Substitutions in an antibody Fv against a LexA family protein

The target is a LexA family protein from Levilactobacillus, possibly a single domain of it: MTNPNLIAVLAAVDRLIREHGYSPSVREIGELAGYTSSSMIYDRITALYEADCITYMPMQTRTIRVTSKGKRVLKEAEIHAN

The starting antibody Fv, numbered sequentially along each chain, is: VH: EVQLVESGGGLVKPGGSLKLSCTASGFTLSKHHMSWVRQTPEKRLEWVAFIDSKDGETYYPDTVKGRFTISRDNAENTLYLQMSSLKSEDTAIYYCARVDLHTIHYWGLGTTLTVSS VL: DIQMTQSPSSLSASLGGRVTITCKASQDIEDFLAWYQHKPGKGPRLLIHYTDNLAPGIPSRFSGSGSGRDYSFSISNLEPEDVATYYCLQYYNSYSFGAGTKLELK

Modelled complex:
């Protein structure tokens, strides 16, 4: 995965979970990732879920987690940025 | 443009069965969570089925569990609701809906089921 | 199950006016609440999600607020096209709708 917009949302999700100890809302993700439109956040969450970079329980809020694949994507993106 | 069109409603006697269809356009149905929500004659809304996009895991409220089955045909971009052991309380307008994350974002036009003797 | 108590069941208001509808949850739902507009012959339309986030294309005269168990929805500058039934939905855990509020213009 090399799409910078997907990586930015994935990084925001990962950071919010690490810093807050709970899974984020769409508003919280958008504020951290710098998006003004919730529809863009929903589309990117859908793509990340399809790519197995995040997982969550569909019928329960506050259950988003970054998968092992998602953490590898973030690590690789960090190495490339250096 | 996201569009959802339900069909297959009609008049059924108590204890009967009926299968509703929902054709999706403007998106790939199998990549999204999908739900069926009904509106009763008293104008109350209630969800009646949910299918997870990735694993296809299904969820139902107790009122319909064991009687209703949500399924999809990815090749036809179509969602289904198989209903059996129908009761008069199942009389409603049935809406197909797309769910993004946890939010019910898009709804179809509805198709009417009437369960009457 | 999370129960949603929506008030009032009906409203009548003047063109250009303001109305407020409330929903109370049986437990804390952490702002995971949406508002829908429903007109006969059409599917419901999402107006607001996560308490106060306007859906795309929804004018700012629609607004939401609240926290915990207590939530409000307002329409300002009422227009003829606002005649509809309005529903809240909690999506914190599973789905529960309010009973609806029918809005009419005088």
């Amino acid at each position: 995965m090399t799409n910078p917009n997907l990586i930015a949302v994935l990084a925001a999700v990962d950071r919010l979970i690490r810093e807050h100890g709970y899974s984020p809302s769409v508003r919280e993700i958008g504020e951290l990732a710098g998006y003004t439109s919730s529809s863009m956040i929903y589309d990117r969450i859908t793509a990340l879920y399809e790519a197995d970079c995040i997982t969550y329980m569909p019928m329960q809020t506050r259950t988003i987690r970054v998968t092992s694949k998602g953490k590898r994507v973030l690590k690789e993106a960090e190495i490339h940025a250096n | 443009e996201v569009q959802l069109v339900e069909s297959g409603g009609g008049l059924v006697k108590p204890g009967g069965s009926l299968k509703l269809s929902c054709t999706a356009s403007g998106f790939t149905l199998s990549k999204h969570h999908m739900s069926w929500v009904r509106q009763t004659p008293e104008k109350r809304l209630e969800w009646v089925a949910f299918i997870d996009s990735k694993d296809g895991e299904t969820y139902y409220p107790d009122t319909v569990k064991g009687r209703f089955t949500i399924s999809r045909d990815n090749a036809e971009n179509t969602l289904y609701l198989q209903m059996s052991s129908l009761k008069s309380e199942d009389t409603a307008i049935y809406y197909c809906a797309r769910v993004d994350l946890h939010t019910i974002h898009y709804w179809g036009l509805g198709t009417t089921l009437t369960v009457s003797s | 199950d999370i129960q949603m108590t929506q008030s009032p069941s009906s409203l009548s208001a003047s063109l250009g006016g303001r109305v407020t509808i409330t929903c109370k949850a049986s437990q804390d739902i952490e702002d995971f609440l949406a508002w829908y507009q429903h007109k006969p012959g059409k599917g419901p339309r999402l107006l607001i999600h996560y308490t106060d986030n306007l859906a795309p294309g929804i004018p700012s005269r629609f607004s939401g607020s609240g926290s915990g168990r207590d939530y409000s929805f307002s329409i300002s500058n009422l227009e003829p096209e606002d005649v509809a039934t309005y529903y809240c939905l909690q999506y914190y855990n599973s789905y529960s709708f309010g009973a609806g509020t029918k809005l009419e213009l005088k």

All structures and binding changes here are computational predictions, unconfirmed by measurement.

The heavy-chain D52E variant's affinity is estimated to be higher than that of the starting design. In CDR-H2, Asp52 hydrogen-bonds to target Tyr49 and rests against target Pro58. Glutamate preserves both interactions and also packs against Tyr49, while nearby heavy-chain Lys54 picks up a contact with target Glu50. The extra methylene probably allows a closer fit with the same charge. This variant becomes the current lead.

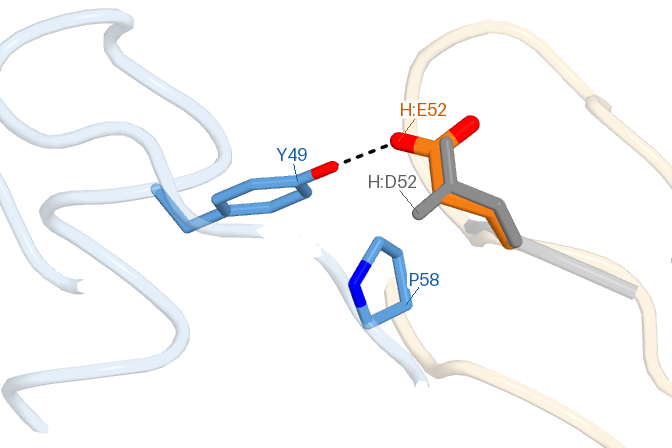
Heavy-chain D52E beside target Tyr49 and Pro58, with the old side chain gray, the new one orange and target residues blue. Here and below, any dashes link polar atoms that lie close in one sampled model; a bond that most other predictions lack is treated as absent in the text.

If light-chain Y91L is introduced, the predicted verdict for binding is impairment. This CDR-L3 residue only grazes target Thr61, as either tyrosine or leucine, and heavy-chain Lys54 loses its contact with target Glu50. These contacts explain little; the ring may instead support the surrounding loops. Tyr91 stays.

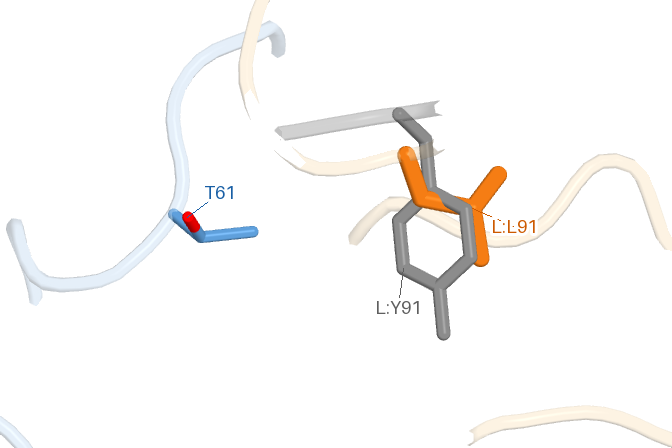
Light-chain Y91L near target Thr61.

As far as binding the target goes, light-chain P56I is predicted to be neutral. Both proline and isoleucine at this CDR-L2 position merely brush target Ser39. The contact between heavy-chain Lys54 and target Glu50 disappears again, this time without evident cost, so it probably matters little. The current lead is unchanged.

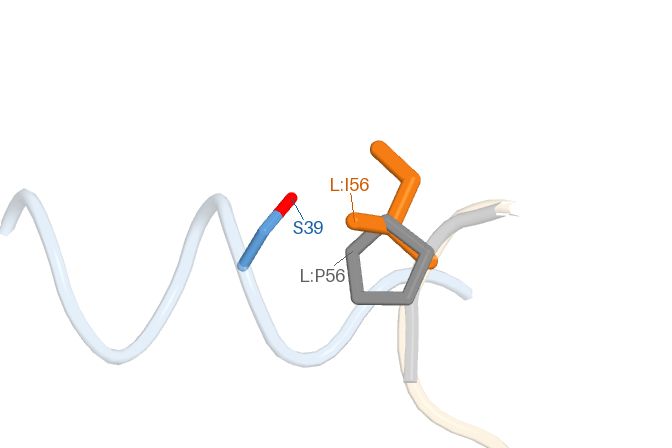
Light-chain P56I near target Ser39.

Modelled binding drops sharply with light-chain F32Y. Phe32, in CDR-L1, lies against target Thr61 and Arg62, whereas the tyrosine variant yields no reliable bound structure. The added hydroxyl may lack room or a hydrogen-bonding partner, though no such detail can be established. Phenylalanine is retained.

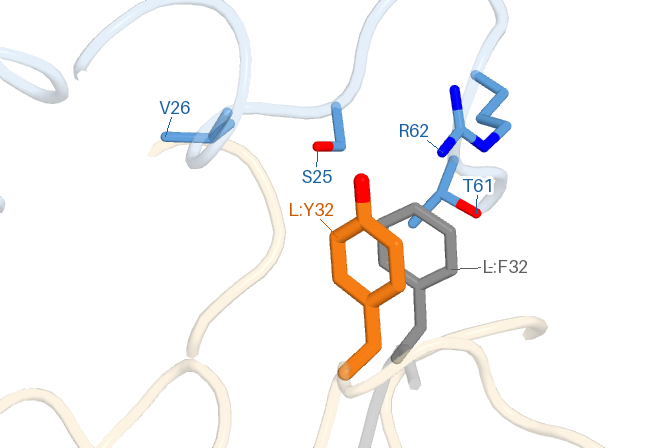
Light-chain F32Y with target Ser25, Val26, Thr61 and Arg62.

Swapped into the current lead, heavy-chain K54E is expected to impair binding severely. Lys54, in CDR-H2, lies along target Tyr49, Glu50 and Asp52 and forms a salt bridge with that aspartate. The glutamate variant cannot be placed with confidence. A plausible cause is that repulsion replaces attraction at this acidic patch, and the substitution is dropped.

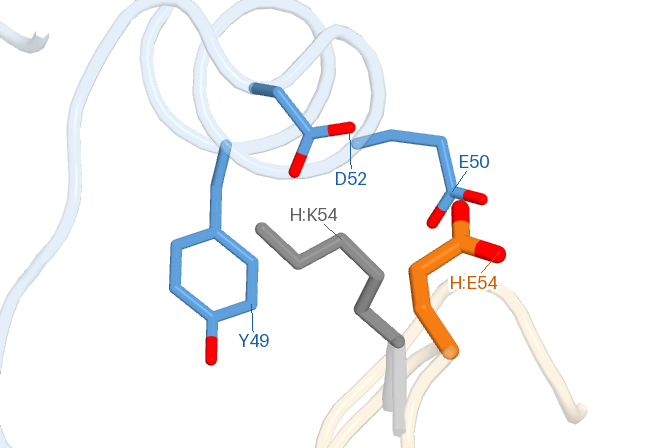
Heavy-chain K54E, laid onto the earlier design's pose, with target Tyr49, Glu50 and Asp52.

The heavy-chain K54S variant's affinity is estimated to be far lower than that of the current lead. Again, no dependable complex emerges. Serine is short and uncharged, so repulsion cannot be the whole story at this position: losing lysine's reach and its salt bridge to target Asp52 appears to be enough. Lys54 stays.

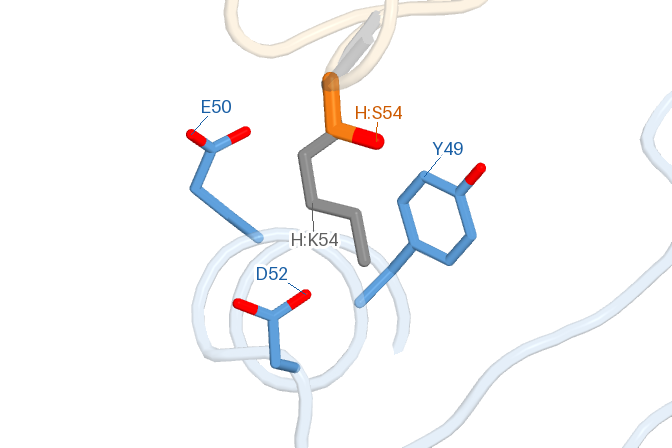
Heavy-chain K54S, laid onto the earlier design's pose, with target Tyr49, Glu50 and Asp52.

With heavy-chain K54R, the computed verdict is essentially no change. Arginine keeps the salt bridge to target Asp52 and the packing against Tyr49, and adds hydrogen bonds to the Tyr49 backbone and Thr55. It no longer packs against target Glu50 or Asp52, and heavy-chain Glu52 loses its packing against Tyr49. Together, these substitutions suggest that the position needs a long, positive side chain. The current lead keeps lysine.

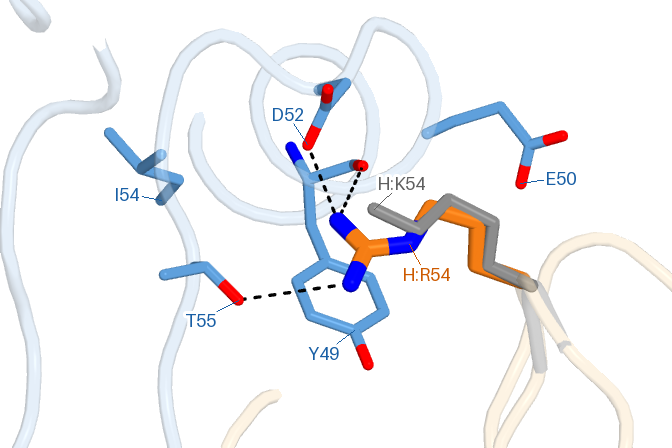
Heavy-chain K54R with target Tyr49, Glu50, Asp52, Ile54 and Thr55.

For predicted binding, light-chain S94K is beneficial. Ser94, in CDR-L3, makes a backbone-to-backbone hydrogen bond with target Met59. Lysine preserves it and adds packing against the methionine, while heavy-chain Lys54 lets go of target Glu50. No new salt bridge appears, so the gain probably comes from lysine's hydrocarbon stem covering a nonpolar neighbor. This variant becomes the current lead.

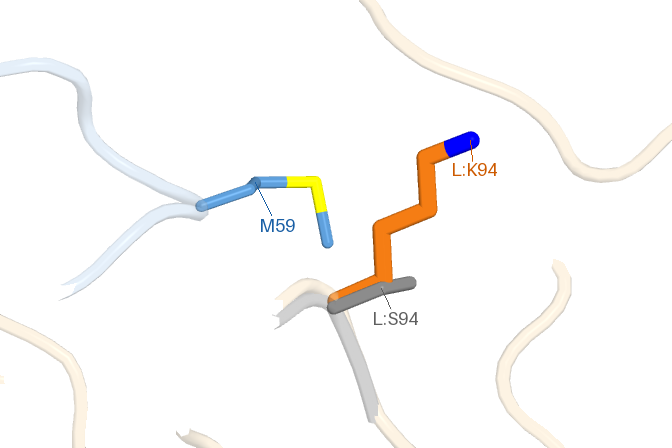
Light-chain S94K beside target Met59.

Given heavy-chain L101Q, computed binding falls steeply. Leu101, in CDR-H3, nestles among target Tyr42, Ile45, Tyr56 and Ile64. Glutamine gives up all of these and touches Val26 instead, and heavy-chain Thr103 loses its hydrogen bond to target Tyr42. A polar amide is likely a poor match for this hydrophobic pocket, where burial would cost it its bonds to water. Leucine is retained.

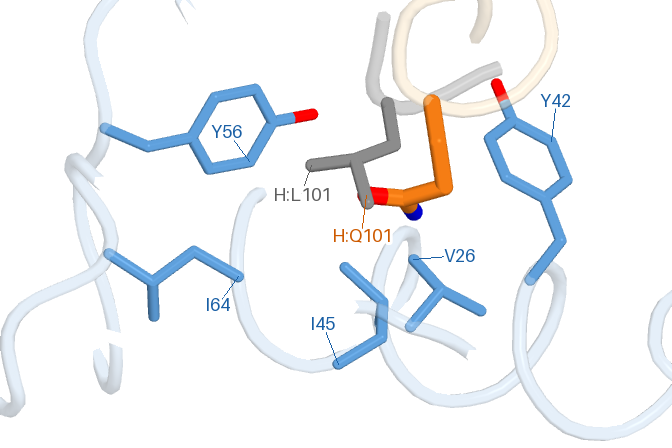
Heavy-chain L101Q with target Val26, Tyr42, Ile45, Tyr56 and Ile64.

Placed in the current lead, heavy-chain H102Y is predicted to weaken binding. His102, also in CDR-H3, sits against target Tyr56, Pro58 and Thr61 and hydrogen-bonds to the Pro58 backbone. Tyrosine still meets Tyr56 and Thr61 and reaches Gln60, but loses both interactions with Pro58. The bond from heavy-chain Thr103 to target Tyr42 also goes. Histidine's smaller ring, with its hydrogen-bonding nitrogens, seems the better fit and stays.

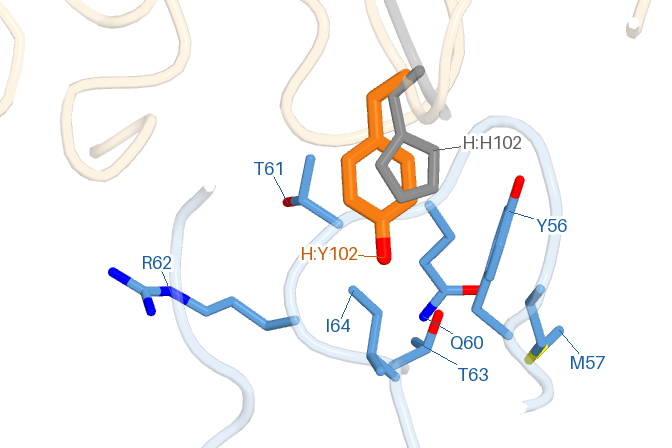
Heavy-chain H102Y with target Tyr56 and the stretch from Met57 to Ile64, including Gln60 and Thr61.

The light-chain Y50E variant's affinity is estimated to be much higher than that of the current lead. Tyr50, in CDR-L2, packs against target Ser25 and Arg27, and its backbone hydrogen-bonds to Arg27. Glutamate keeps that bond, packs against Ser25 and Val26, and adds hydrogen bonds to the backbone of Val26 and Arg27. A carboxylate is well suited to accepting bonds from exposed backbone NH groups, especially near an arginine, which probably explains much of the gain.

The surroundings adjust too. Light-chain Asp31 gains a salt bridge to target Arg27, light-chain Asn53 loses its hydrogen bond to that arginine, and heavy-chain Thr103 now packs against target Tyr42. This variant becomes the current lead.

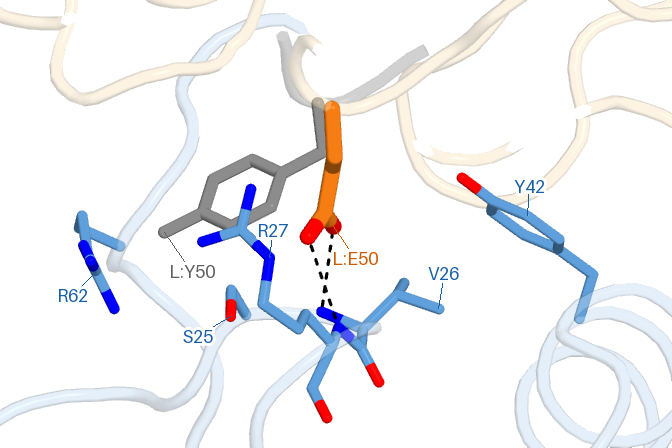
Light-chain Y50E with target Ser25, Val26, Arg27, Tyr42 and Arg62.

If heavy-chain H105L is introduced, the prediction is for little change in binding. Histidine and leucine both lean against target Tyr42 from CDR-H3, so the position seems to supply packing that either can provide. Heavy-chain His102 gains a hydrogen bond to the backbone of target Gln60, without apparent benefit. The substitution is not carried forward.

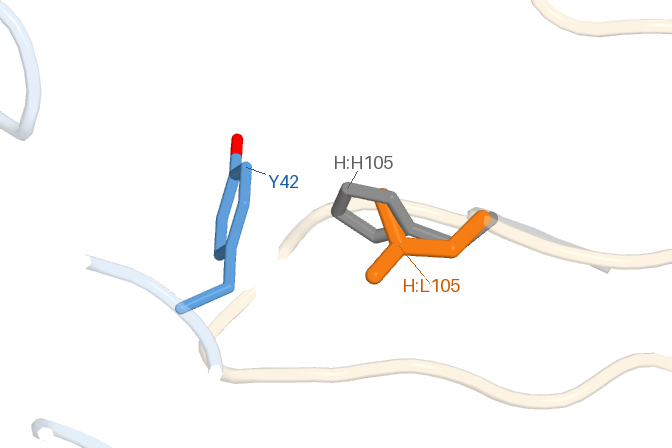
Heavy-chain H105L beside target Tyr42.

In terms of modelled binding, light-chain N93W is neutral. Asn93, in CDR-L3, only skims target Met59 and Gln60, while tryptophan packs against Gln60. Elsewhere, heavy-chain Lys31 forms a salt bridge with target Glu50, and heavy-chain Lys54 packs against target Asp52. Why these additions bring no gain is unclear, though contacts exposed to water often contribute little. Asparagine stays.

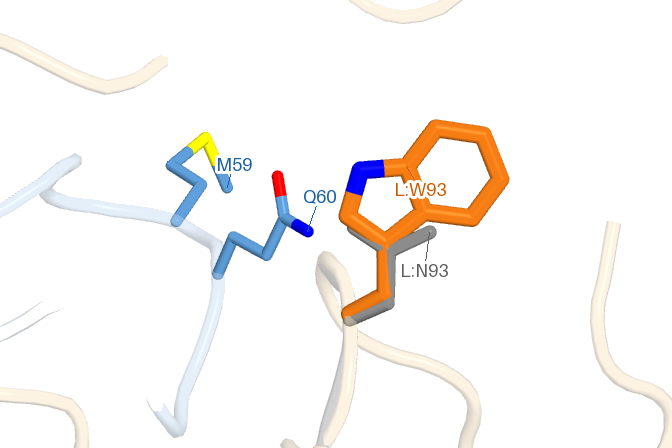
Light-chain N93W with target Met59 and Gln60.

Predicted binding stays level with light-chain N53Y. In the current lead, Asn53 of CDR-L2 hardly reaches target Arg27. Tyrosine spreads over target Val26, Arg27 and Ser38, and heavy-chain His102 gains packing and a hydrogen bond at target Gln60. However, target Arg27 loses its salt bridge with light-chain Asp31 and its bond to the backbone of light-chain Glu50. The gains and losses may cancel, and the substitution is left out.

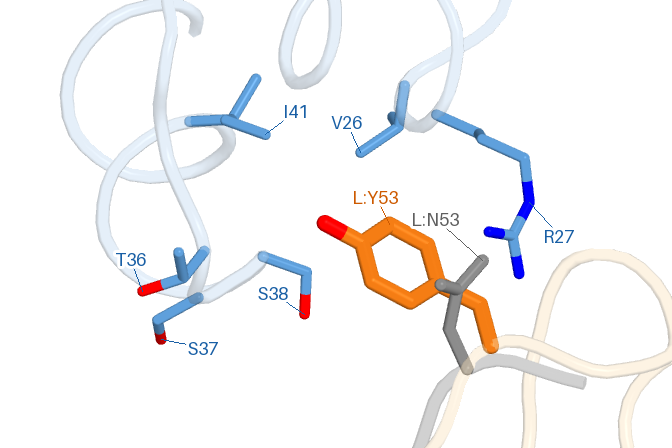
Light-chain N53Y with target Val26, Arg27, Thr36, Ser37, Ser38 and Ile41.

Swapped into the current lead, heavy-chain T103S is not expected to alter binding appreciably. Thr103, in CDR-H3, hydrogen-bonds to and packs against target Tyr42. Serine makes only marginal contact, while heavy-chain Lys54 adds packing against target Asp52. The threonine's hydrogen bond thus looks dispensable, suggesting that its loss was not the main problem with heavy-chain L101Q or H102Y. The current lead keeps threonine.

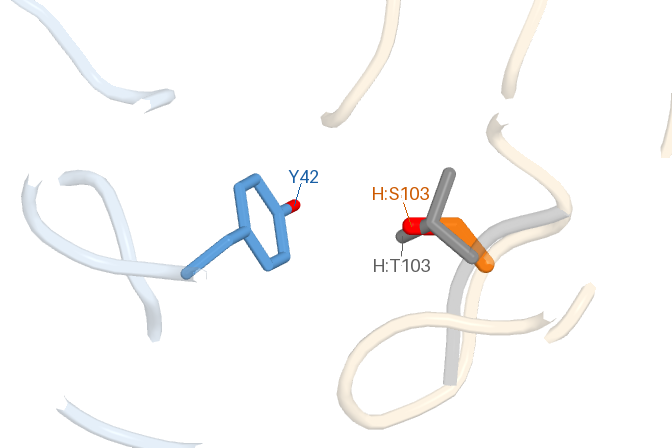
Heavy-chain T103S beside target Tyr42.

Revisited in this background, heavy-chain K54R gives an estimated affinity close to that of the current lead. Lysine here already hydrogen-bonds to the backbone of target Tyr49, packs against that residue and pairs with target Asp52. Arginine does the same and adds bonds to target Thr55 and the Ile54 backbone, while heavy-chain Glu52 again loses its packing against Tyr49. The shared charge and reach seem to be what counts, and lysine remains.

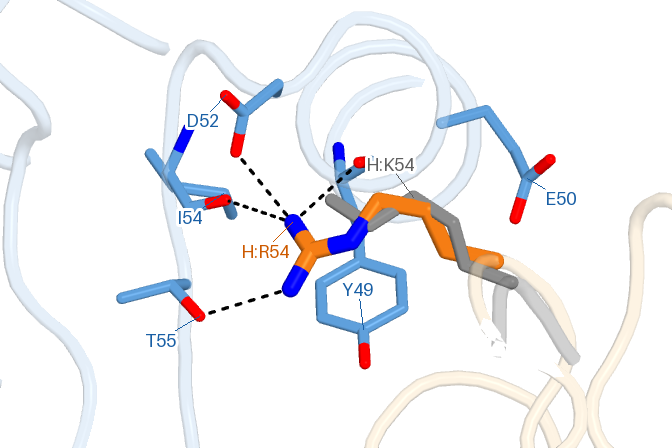
Heavy-chain K54R with target Tyr49, Glu50, Asp52, Ile54 and Thr55.

The best design overall combines heavy-chain D52E with light-chain S94K and Y50E. Its interface is modelled with confidence, and it is predicted to bind far better than the starting design: VH: EVQLVESGGGLVKPGGSLKLSCTASGFTLSKHHMSWVRQTPEKRLEWVAFIESKDGETYYPDTVKGRFTISRDNAENTLYLQMSSLKSEDTAIYYCARVDLHTIHYWGLGTTLTVSS VL: DIQMTQSPSSLSASLGGRVTITCKASQDIEDFLAWYQHKPGKGPRLLIHETDNLAPGIPSRFSGSGSGRDYSFSISNLEPEDVATYYCLQYYNKYSFGAGTKLELK

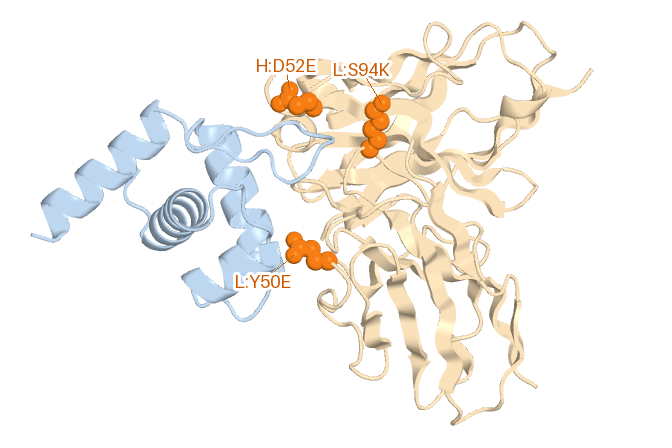
The whole final complex, with the target pale blue, the binder pale orange and side chains that differ from the start as orange spheres.

On the heavy chain, the predictions favor hydrophobic leucine at position 101 for the pocket of target Tyr42, Ile45, Tyr56 and Ile64, with histidine at 102 bonding to the target's Pro58 backbone. They favor glutamate at 52 against target Tyr49, and lysine or arginine at 54 to pair with target Asp52.

On the light chain, they favor glutamate at 50 for the backbone of target Val26 and Arg27, phenylalanine at 32 against target Thr61 and Arg62, and a long side chain such as lysine at 94 along target Met59. Tyrosine is preferred to leucine at 91 despite its slight contact.

The substitutions tried at heavy-chain 103 and 105 and light-chain 53, 56 and 93 make little predicted difference, even when they add contacts. What the predictions disfavor is a polar residue in the hydrophobic pocket, loss of the positive charge facing target Asp52, and tyrosine at either light-chain 32 or heavy-chain 102.